# A minibinder against a Schlafen group 3-like helicase domain

The target was a bacterial Schlafen group 3-like DNA/RNA helicase domain-containing protein. All structures and binding effects described here are computed predictions and may be mistaken.

Target sequence: MGKGSERIGLVASSNAIRLKPEGIFVKGEIDPIYWFLKDKNDIRSSHYLEDVATEFDVQGLEIDWVGVCWDANFRFENGEWITYNFSGSKWQSVRDLERQKYIANSYRVLLTRGRQGVVIFVPEGDDADLTRPSSFYDGIYEFLKSCGIEEI

Starting binder: QSPSLPVLALFHSEDGSEFYKRLRRLAGLDDEDEEISEEEREERNREEAERSRAAYGRLLESLERFQ

Backbone model:
């Protein structure tokens, strides 16, 4: 239970589809009444931390502390952000400029949902799993550190 | 960017299940962390938020090319 009326919750891109091995279950349609308003005793609430919301669920709304779960659909490679979409059994780079903008803007939305704090989770990945090798995440981690973000 | 200064922190791990615990601790929701008073935690968070402002700005600036 948060002290006072503080609210915490986990969020991820709607295209962050390889987070389940990390125990992070991105739900395609949360119920915003329950997610934003119910307490930790309701499994649909943000406090329960089982239903991870997406940019579609949280746009225009804020909570006190947000955990942003990063995935391989948005990577920092060769000095720039590159967008990916999961198709079939692998990630493919997104070439359509409008699609690239939507993916980047989804992360911008997620990064701005916390009034008091934003904690970013970057997985280490698993080199035995071709859909989430460490090489997909290491550039994200290195870039975020280079910005000066404190690691905990 | 709002004048409100959120804390910004990074968790990098092979085990996402620990992420919930770290988020709760930073938010002051972990009752087992009794070594720091609520007043000390709030002051630390305010200082961390101030340090986070430049990093937050650099991160958000990196996304501006998609405008």
């Amino acid at each position: 239970m948060g002290k006072g009326s503080e609210r915490i919750g986990l969020v991820a891109s709607s295209n962050a589809i390889r987070l389940k091995p990390e125990g992070i279950f991105v739900k395609g349609e949360i119920d915003p009444i329950y997610w934003f308003l119910k307490d930790k005793n309701d499994i649909r609430s943000s406090h329960y931390l089982e239903d991870v919301a997406t940019e579609f669920d949280v746009q225009g709304l804020e909570i006190d502390w947000v955990g942003v779960c990063w995935d391989a659909n948005f990577r920092f490679e060769n000095g720039e952000w590159i967008t990916y979409n999961f198709s079939g059994s692998k990630w493919q780079s997104v070439r359509d400029l409008e699609r690239q903008k939507y993916i980047a803007n989804s992360y911008r939305v997620l990064l701005t949902r916390g009034r008091q704090g934003v904690v970013i989770f970057v997985p280490e990945g698993d080199d035995a799993d071709l859909t989430r090798p460490s090489s997909f995440y290491d550039g994200i981690y290195e870039f975020l550190k280079s910005c000066g973000i404190e690691e905990i | 960017q709002s004048p409100s200064l959120p804390v910004l922190a990074l968790f990098h791990s092979e085990d996402g299940s620990e992420f919930y615990k770290r988020l709760r601790r930073l938010a002051g929701l972990d009752d087992e962390d009794e070594e720091i008073s609520e007043e000390e935690r709030e002051e630390r968070n305010r200082e961390e938020a101030e340090r986070s402002r430049a990093a937050y700005g650099r991160l958000l600036e990196s996304l501006e090319r998609f405008q």

The 67-residue binder laid a strand, Val7 to Ser13, alongside the target strand running from Val118 to Val122. Its first helix covered one face of that sheet, near target Trp65 and Phe121. Its long C-terminal helix crossed the other side, from target Ile149 past Leu111 to Phe74 and Trp81. Each variant added mutations to the incumbent, the best binder so far, which was initially the starting design.

## The strand and the C-terminal helix

The first variant, Pro6Thr, Val7Pro and Leu63Ile, scored far below the incumbent. Proline has no backbone NH to donate, and binder position 7 lost its hydrogen bond to target Gln116. In the C-terminal helix, Ile63 still reached target Phe74 and Trp81 but let go of Arg108. Either loss could have contributed.

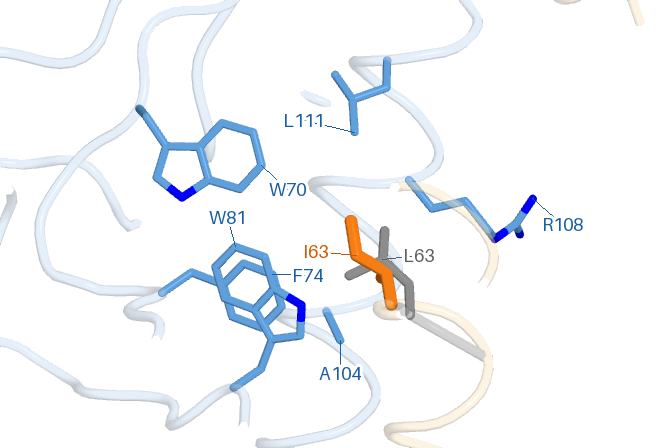
Leu63Ile near target Phe74, Trp81 and Arg108, with the old side chain gray, the new one orange and target residues blue. Here and below, any dashes link polar atoms that lie close in one sampled model; only those that persist from model to model count as bonds in the text.

With Ser13Val, Glu14Trp and Phe66Ile, computed binding went down. Binder Ser13 had closed the strand with backbone bonds to target Val122 and Glu124, and valine made neither. The smaller Ile66 no longer reached target Lys101. New contacts from binder Trp14 to target Ile24 and Phe121 evidently did not compensate.

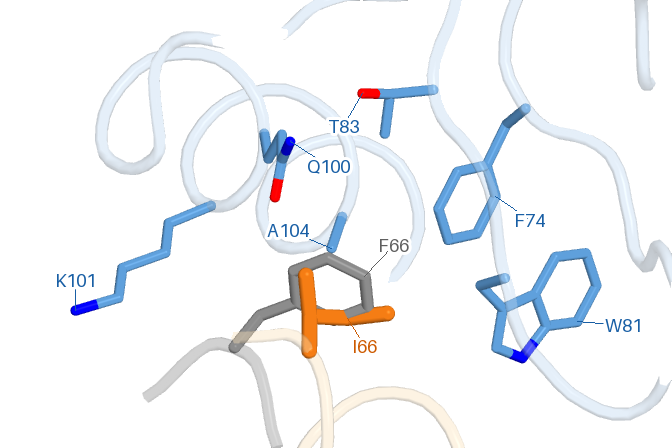
Phe66Ile among target Phe74, Trp81, Gln100, Lys101 and Ala104.

Phe11Asn, Ala27Val and Glu38Val together left the score about level. Binder Asn11 gave up the ring's contact with target Phe121, but kept the strand pairing and hydrogen-bonded to the backbone of target Ile152. Val27, in the first helix, added target Ile8. The backbone at position 11 may have mattered more than its ring.

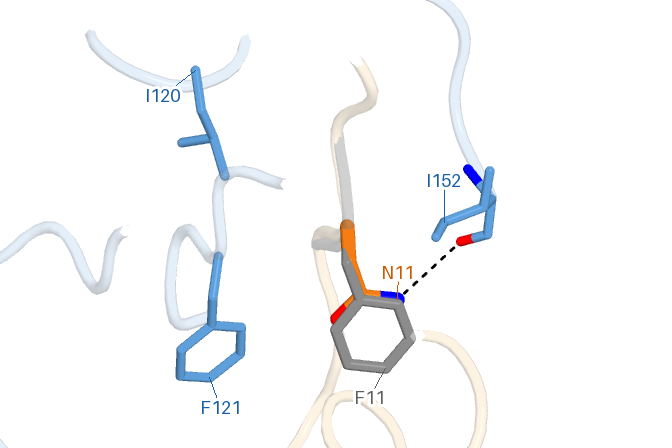
Phe11Asn beside target Ile120, Phe121 and Ile152.

A variant carrying Leu8Val, Leu10Tyr and Ala55Tyr underperformed badly in silico. The shorter binder Val8 lost target Val118 and Ile120, while Tyr10 lost target Val122 and extended toward Glu150 and Glu151. Tyr55 kept alanine's partners despite its bulk. The hydrophobic fit of the strand had probably suffered.

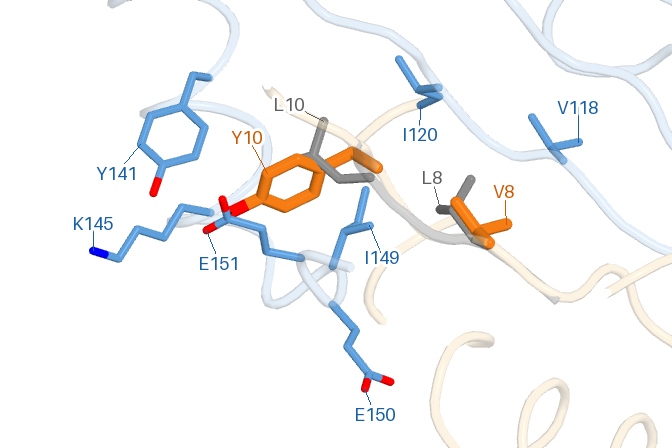
Leu10Tyr and Leu8Val with target Val118, Ile120, Tyr141 and Ile149.

## The first helix

Leu23Gln, Leu26Phe and Ala55Thr were predicted to destabilize the complex severely. Binder Leu23 had rested against target Trp65, Val66 and Val119, a nonpolar patch ill suited to an amide. The pose shifted, Gln23 landed by target Ile33, and Phe26 found no lasting partner. Binder Val7 also lost its strand pairing, although Thr55 gained a hydrogen bond to the backbone of target Cys147.

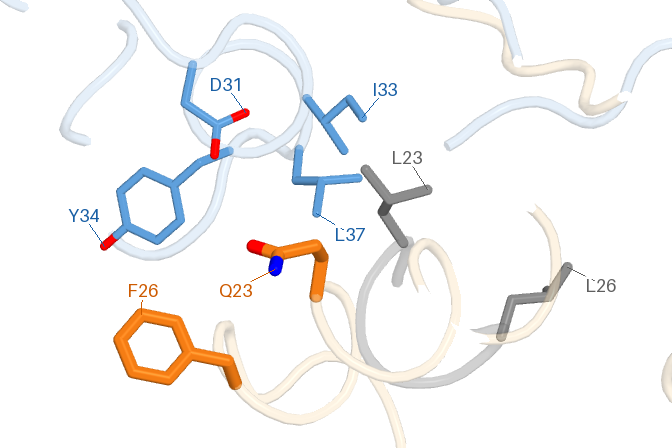
Leu23Gln and Leu26Phe near target Asp31, Ile33, Tyr34 and Leu37, with the old binder overlaid on the new pose.

The pair Phe19Leu and Leu23Gly was inferior by the score. Binder Phe19 had filled a hollow lined by target Leu10, Gly67, Cys69 and Val119 through Phe121, whereas leucine touched only target Trp65. Glycine removed the neighboring hydrophobic side chain altogether. The pose moved again, suggesting that this helix face helped hold the strand in register.

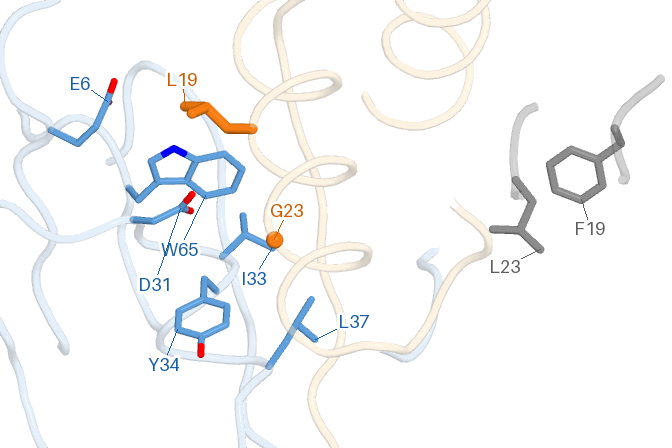
Phe19Leu and Leu23Gly near target Glu6, Ile33 and Trp65, with the old binder overlaid on the new pose.

## Along the paired strand

Computed binding fell with Val7Pro and Glu14Ser. Proline again forfeited the backbone bond to target Gln116, and this time the contact with target Trp65 too. Serine removed a negative charge from the binder loop next to target Glu124, but any relief was apparently outweighed.

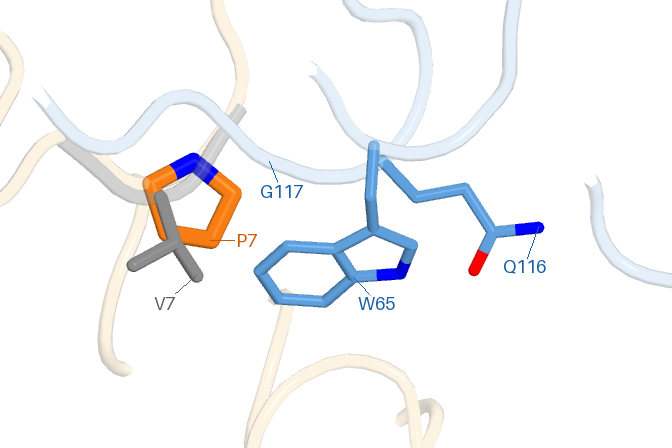
Val7Pro beside target Trp65, Gln116 and Gly117.

The Leu8Phe, Ser13Ala and Asn45Glu variant scored far below the incumbent. Binder Phe8 kept target Val118 and Ile149 but lost Ile120, perhaps because a rigid ring could not settle where leucine had. Ala13 lost the backbone bond to target Val122, and Glu45, in the C-terminal helix, had no persistent partner. These modest changes did not fully explain so large a drop.

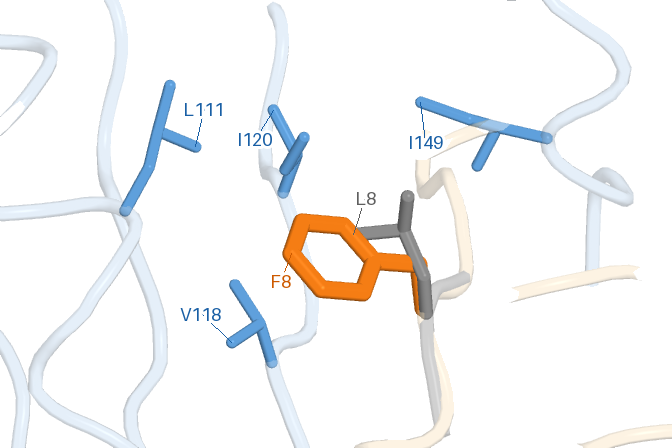
Leu8Phe among target Leu111, Val118, Ile120 and Ile149.

Val7Gln, Ala9Tyr and Leu63Ser underperformed in silico. On the binder strand, Gln7 preserved valine's contacts and Tyr9 added target Trp65, Val119 and Glu150. The likelier cost lay at binder position 63, where a small polar serine abandoned the rings of target Phe74 and Trp81.

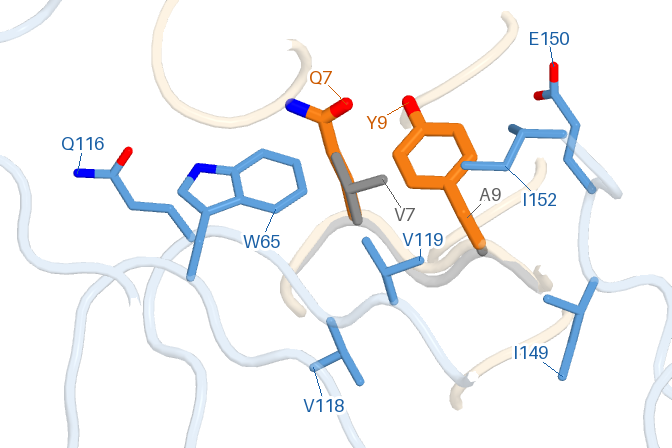
Ala9Tyr and Val7Gln with target Trp65, Gln116, Val119 and Ile152.

Leu8His, Tyr56Ala and Gln67Trp made no appreciable difference to the score. The binder strand rearranged, with His8 leaving leucine's pocket to touch target Trp65 and pair with Val118. Ala56 lost tyrosine's hydrogen bond to the backbone of target Leu111. At the binder's tip, Trp67 gained target Ala104, Asn105 and Arg108, which may have offset the losses.

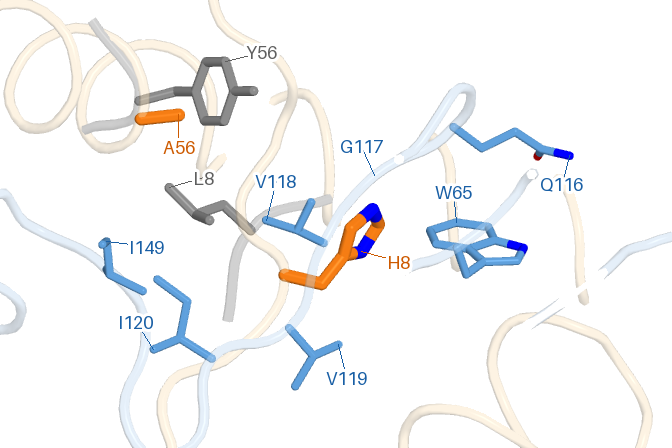
Leu8His and Tyr56Ala with target Trp65, Val118, Ile120 and Ile149.

## Around target Trp81 and Tyr141

Computed binding dropped steeply with Tyr20Trp, Ser62Tyr and Arg65Leu. Trp20, in the first helix, kept the contact with target Leu49. Both C-terminal mutations, however, removed hydrogen bonds to target Trp81, and binder Leu63 lost touch with that residue too. A bulky Tyr62 may have pushed the helix away.

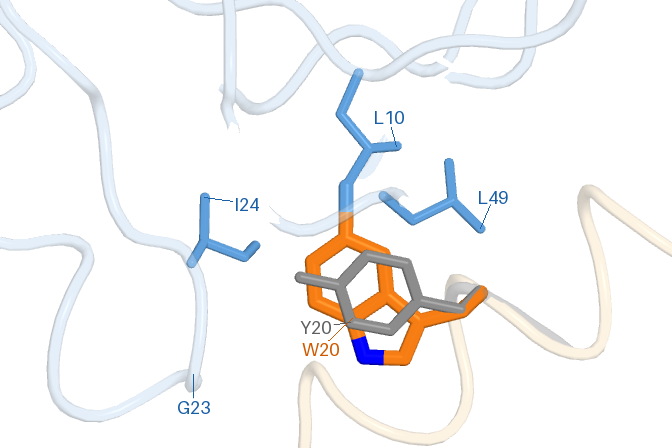
Tyr20Trp near target Leu10, Ile24 and Leu49.

The combination of Ala9Leu, His12Arg and Arg65Gly scored on a par with the incumbent. Binder Arg12 formed a salt bridge with target Asp138, and Leu9 added target Val119 and Glu150. Gly65 lost the bond to the backbone of target Trp81. That bond therefore looked dispensable, at least with gains elsewhere.

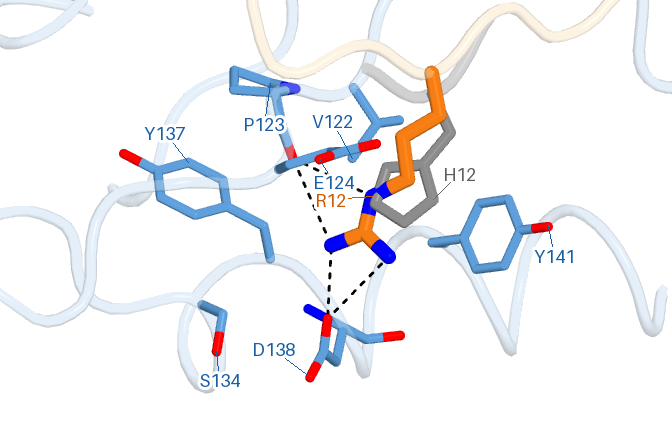
His12Arg with target Pro123, Glu124, Asp138 and Tyr141.

Leu10Asn, Arg24Gln and Ser62Thr proved markedly inferior by the score. Binder Asn10 put a polar amide in a largely hydrophobic pocket and lost target Ile120, Val122 and Lys145. Thr62 touched target Trp81 but no longer hydrogen-bonded to it, despite retaining a hydroxyl. Gln24 merely settled against target Ile8, so the other two mutations were the stronger suspects.

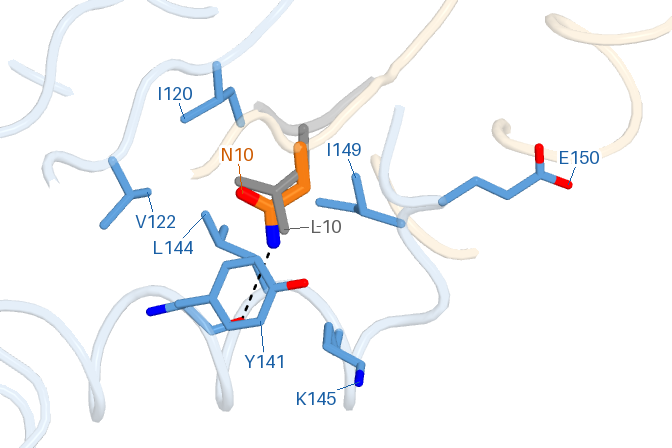
Leu10Asn among target Ile120, Val122, Tyr141 and Leu144.

## The two faces of the sheet

The score held roughly steady with Pro6Ile, Phe11Tyr and Tyr56Trp. Binder Ile6 and Tyr11 reproduced their predecessors' contacts. Trp56 traded the hydrogen bond to target Leu111 for nonpolar contact with Leu111 and Val118. As with the other neutral variants, the mutations were not carried forward.

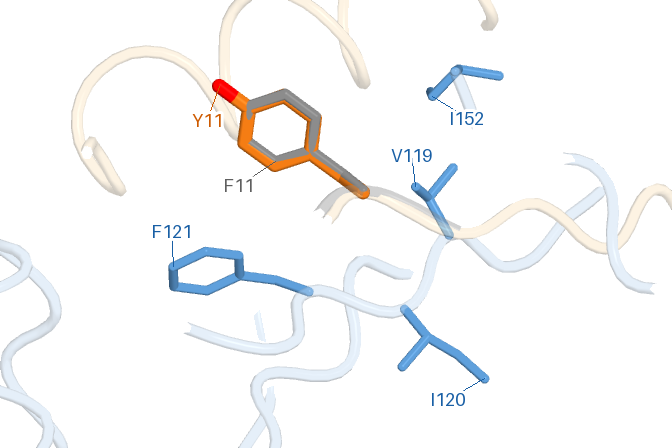
Phe11Tyr beside target Val119, Ile120, Phe121 and Ile152.

Phe19Tyr with Ser62Ala was predicted to destabilize the complex strongly. Binder Tyr19 left the hydrophobic hollow for target Glu6 and Trp65, plausibly because its hydroxyl could not be buried there. Ala62 had no hydroxyl to bond with target Trp81. Each mutation changed just one oxygen atom, and their effects could not be separated.

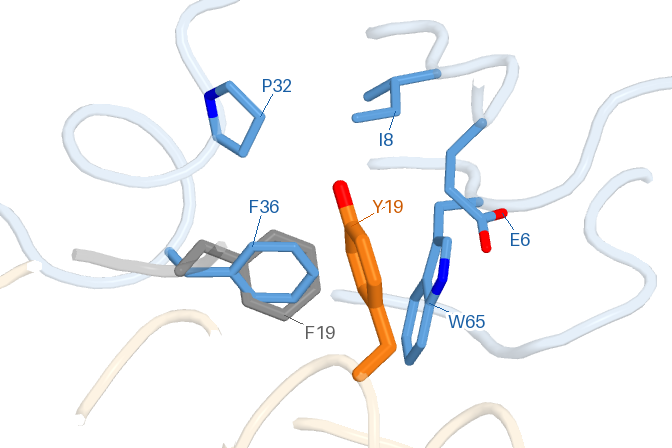
Phe19Tyr near target Glu6, Ile8 and Trp65, with the old binder overlaid on the new pose.

Leu10Tyr and Phe66Met scored below the incumbent. Binder Tyr10 gained a hydrogen bond to target Glu151 but once more lost Val122. Met66 stayed against target Phe74 and Trp81 while giving up Gln100 and Lys101. Like isoleucine earlier, it covered less of this site than phenylalanine had.

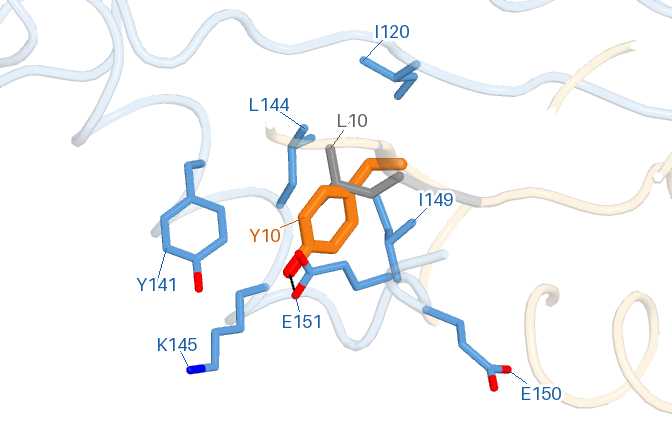
Leu10Tyr with target Ile120, Tyr141, Lys145 and Glu151.

Val7Ala and Glu48Pro lowered computed binding. Binder Ala7 retained the strand pairing but no longer reached target Trp65. Position 48 had no lasting target contact before or after, though a proline there could have distorted the C-terminal helix. Consistent with that, binder Ala55 lost target Cys147.

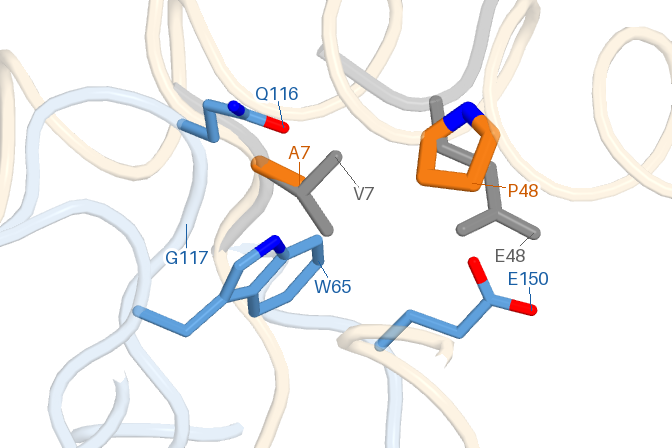
Val7Ala and Glu48Pro with target Trp65, Gln116, Gly117 and Glu150.

The Phe11Tyr and Ser13Gly variant outperformed the incumbent in silico and replaced it. Binder Tyr11 stayed against target Phe121 but lost Ile152. Gly13 kept the backbone bonds to target Val122 and Glu124, which neither valine nor alanine had fully done, and binder Gly16 now paired with the backbone of target Glu22. Glycine's flexibility may have eased the turn out of the strand. Tyr11 had already appeared in a neutral variant, which pointed toward Gly13 without isolating it.

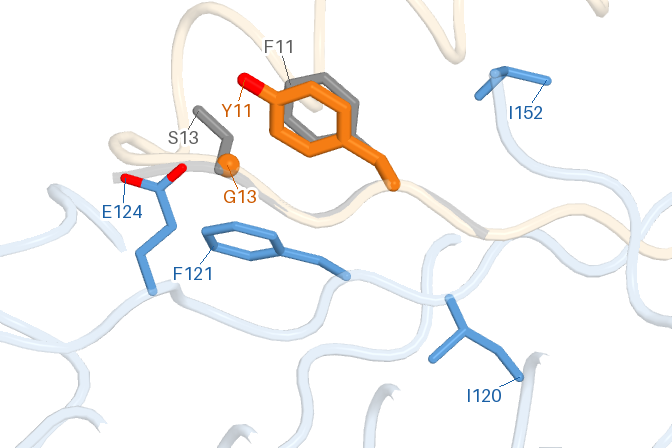
Phe11Tyr and Ser13Gly with target Ile120, Phe121, Glu124 and Ile152.

Added to that new incumbent, Glu14Ser, Asn45Leu and Tyr56Trp raised computed binding and were kept. Binder Ser14 removed the like charge beside target Glu124. Leu45 offered target Trp65 a nonpolar neighbor in place of an amide, and Trp56 lay against target Leu111 and Val118. Binder Arg41 also gained a salt bridge with target Glu6. Ser14 and Trp56 had each appeared in variants that brought no gain, so the benefit may have depended on the combination.

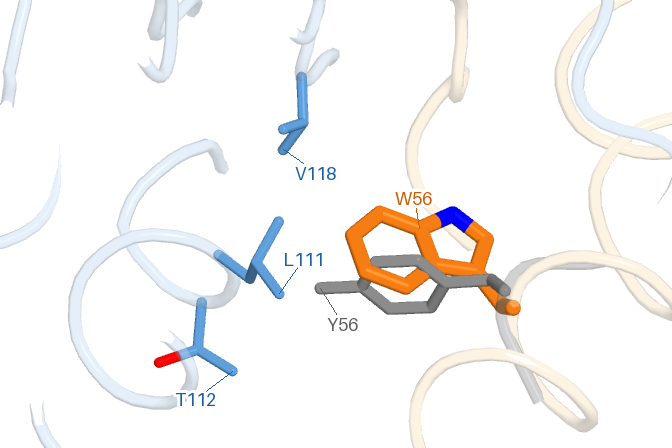
Tyr56Trp beside target Leu111, Thr112 and Val118.

## What the target wants

The best design overall carried Phe11Tyr, Ser13Gly, Glu14Ser, Asn45Leu and Tyr56Trp. It scored above the start, and its interface was predicted with confidence.

Final binder: QSPSLPVLALYHGSDGSEFYKRLRRLAGLDDEDEEISEEEREERLREEAERSRAAWGRLLESLERFQ

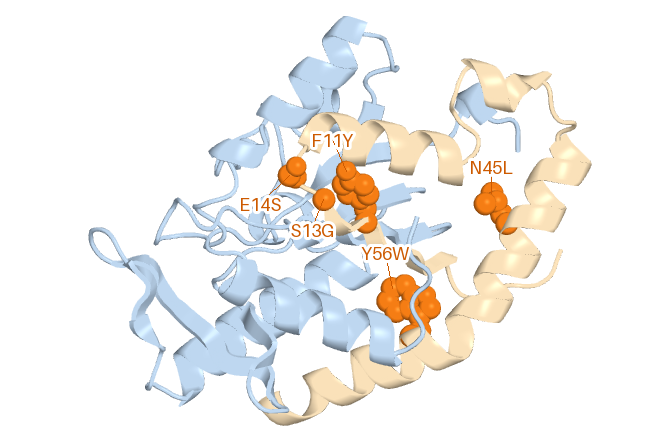
The final complex, with the target pale blue, the binder pale orange and side chains that differ from the start as orange spheres.

The predictions favored a binder strand paired continuously from target Gln116 to Glu124, with valine at position 7 and glycine at 13. Leucine suited binder positions 8 and 10, against target Ile120 and its hydrophobic neighbors. In the first helix, Phe19 and Leu23 appeared to fix the pose. In the C-terminal helix, the models favored Ser62 hydrogen-bonded to target Trp81, with Leu63 and Phe66 covering target Phe74 and Trp81. An uncharged residue at 14, leucine at 45 and tryptophan at 56 helped as a group, while binder positions 11 and 65 looked more tolerant.

Although mutations were always tested in combination, the predictions argued against proline at binder position 7 or within the long helix, against polar groups at 10, 19 and 23, and against smaller side chains at 19, 63 and 66. Every variant that replaced Ser62 lost its hydrogen bond and scored far lower, so the predictions favored leaving that serine in place.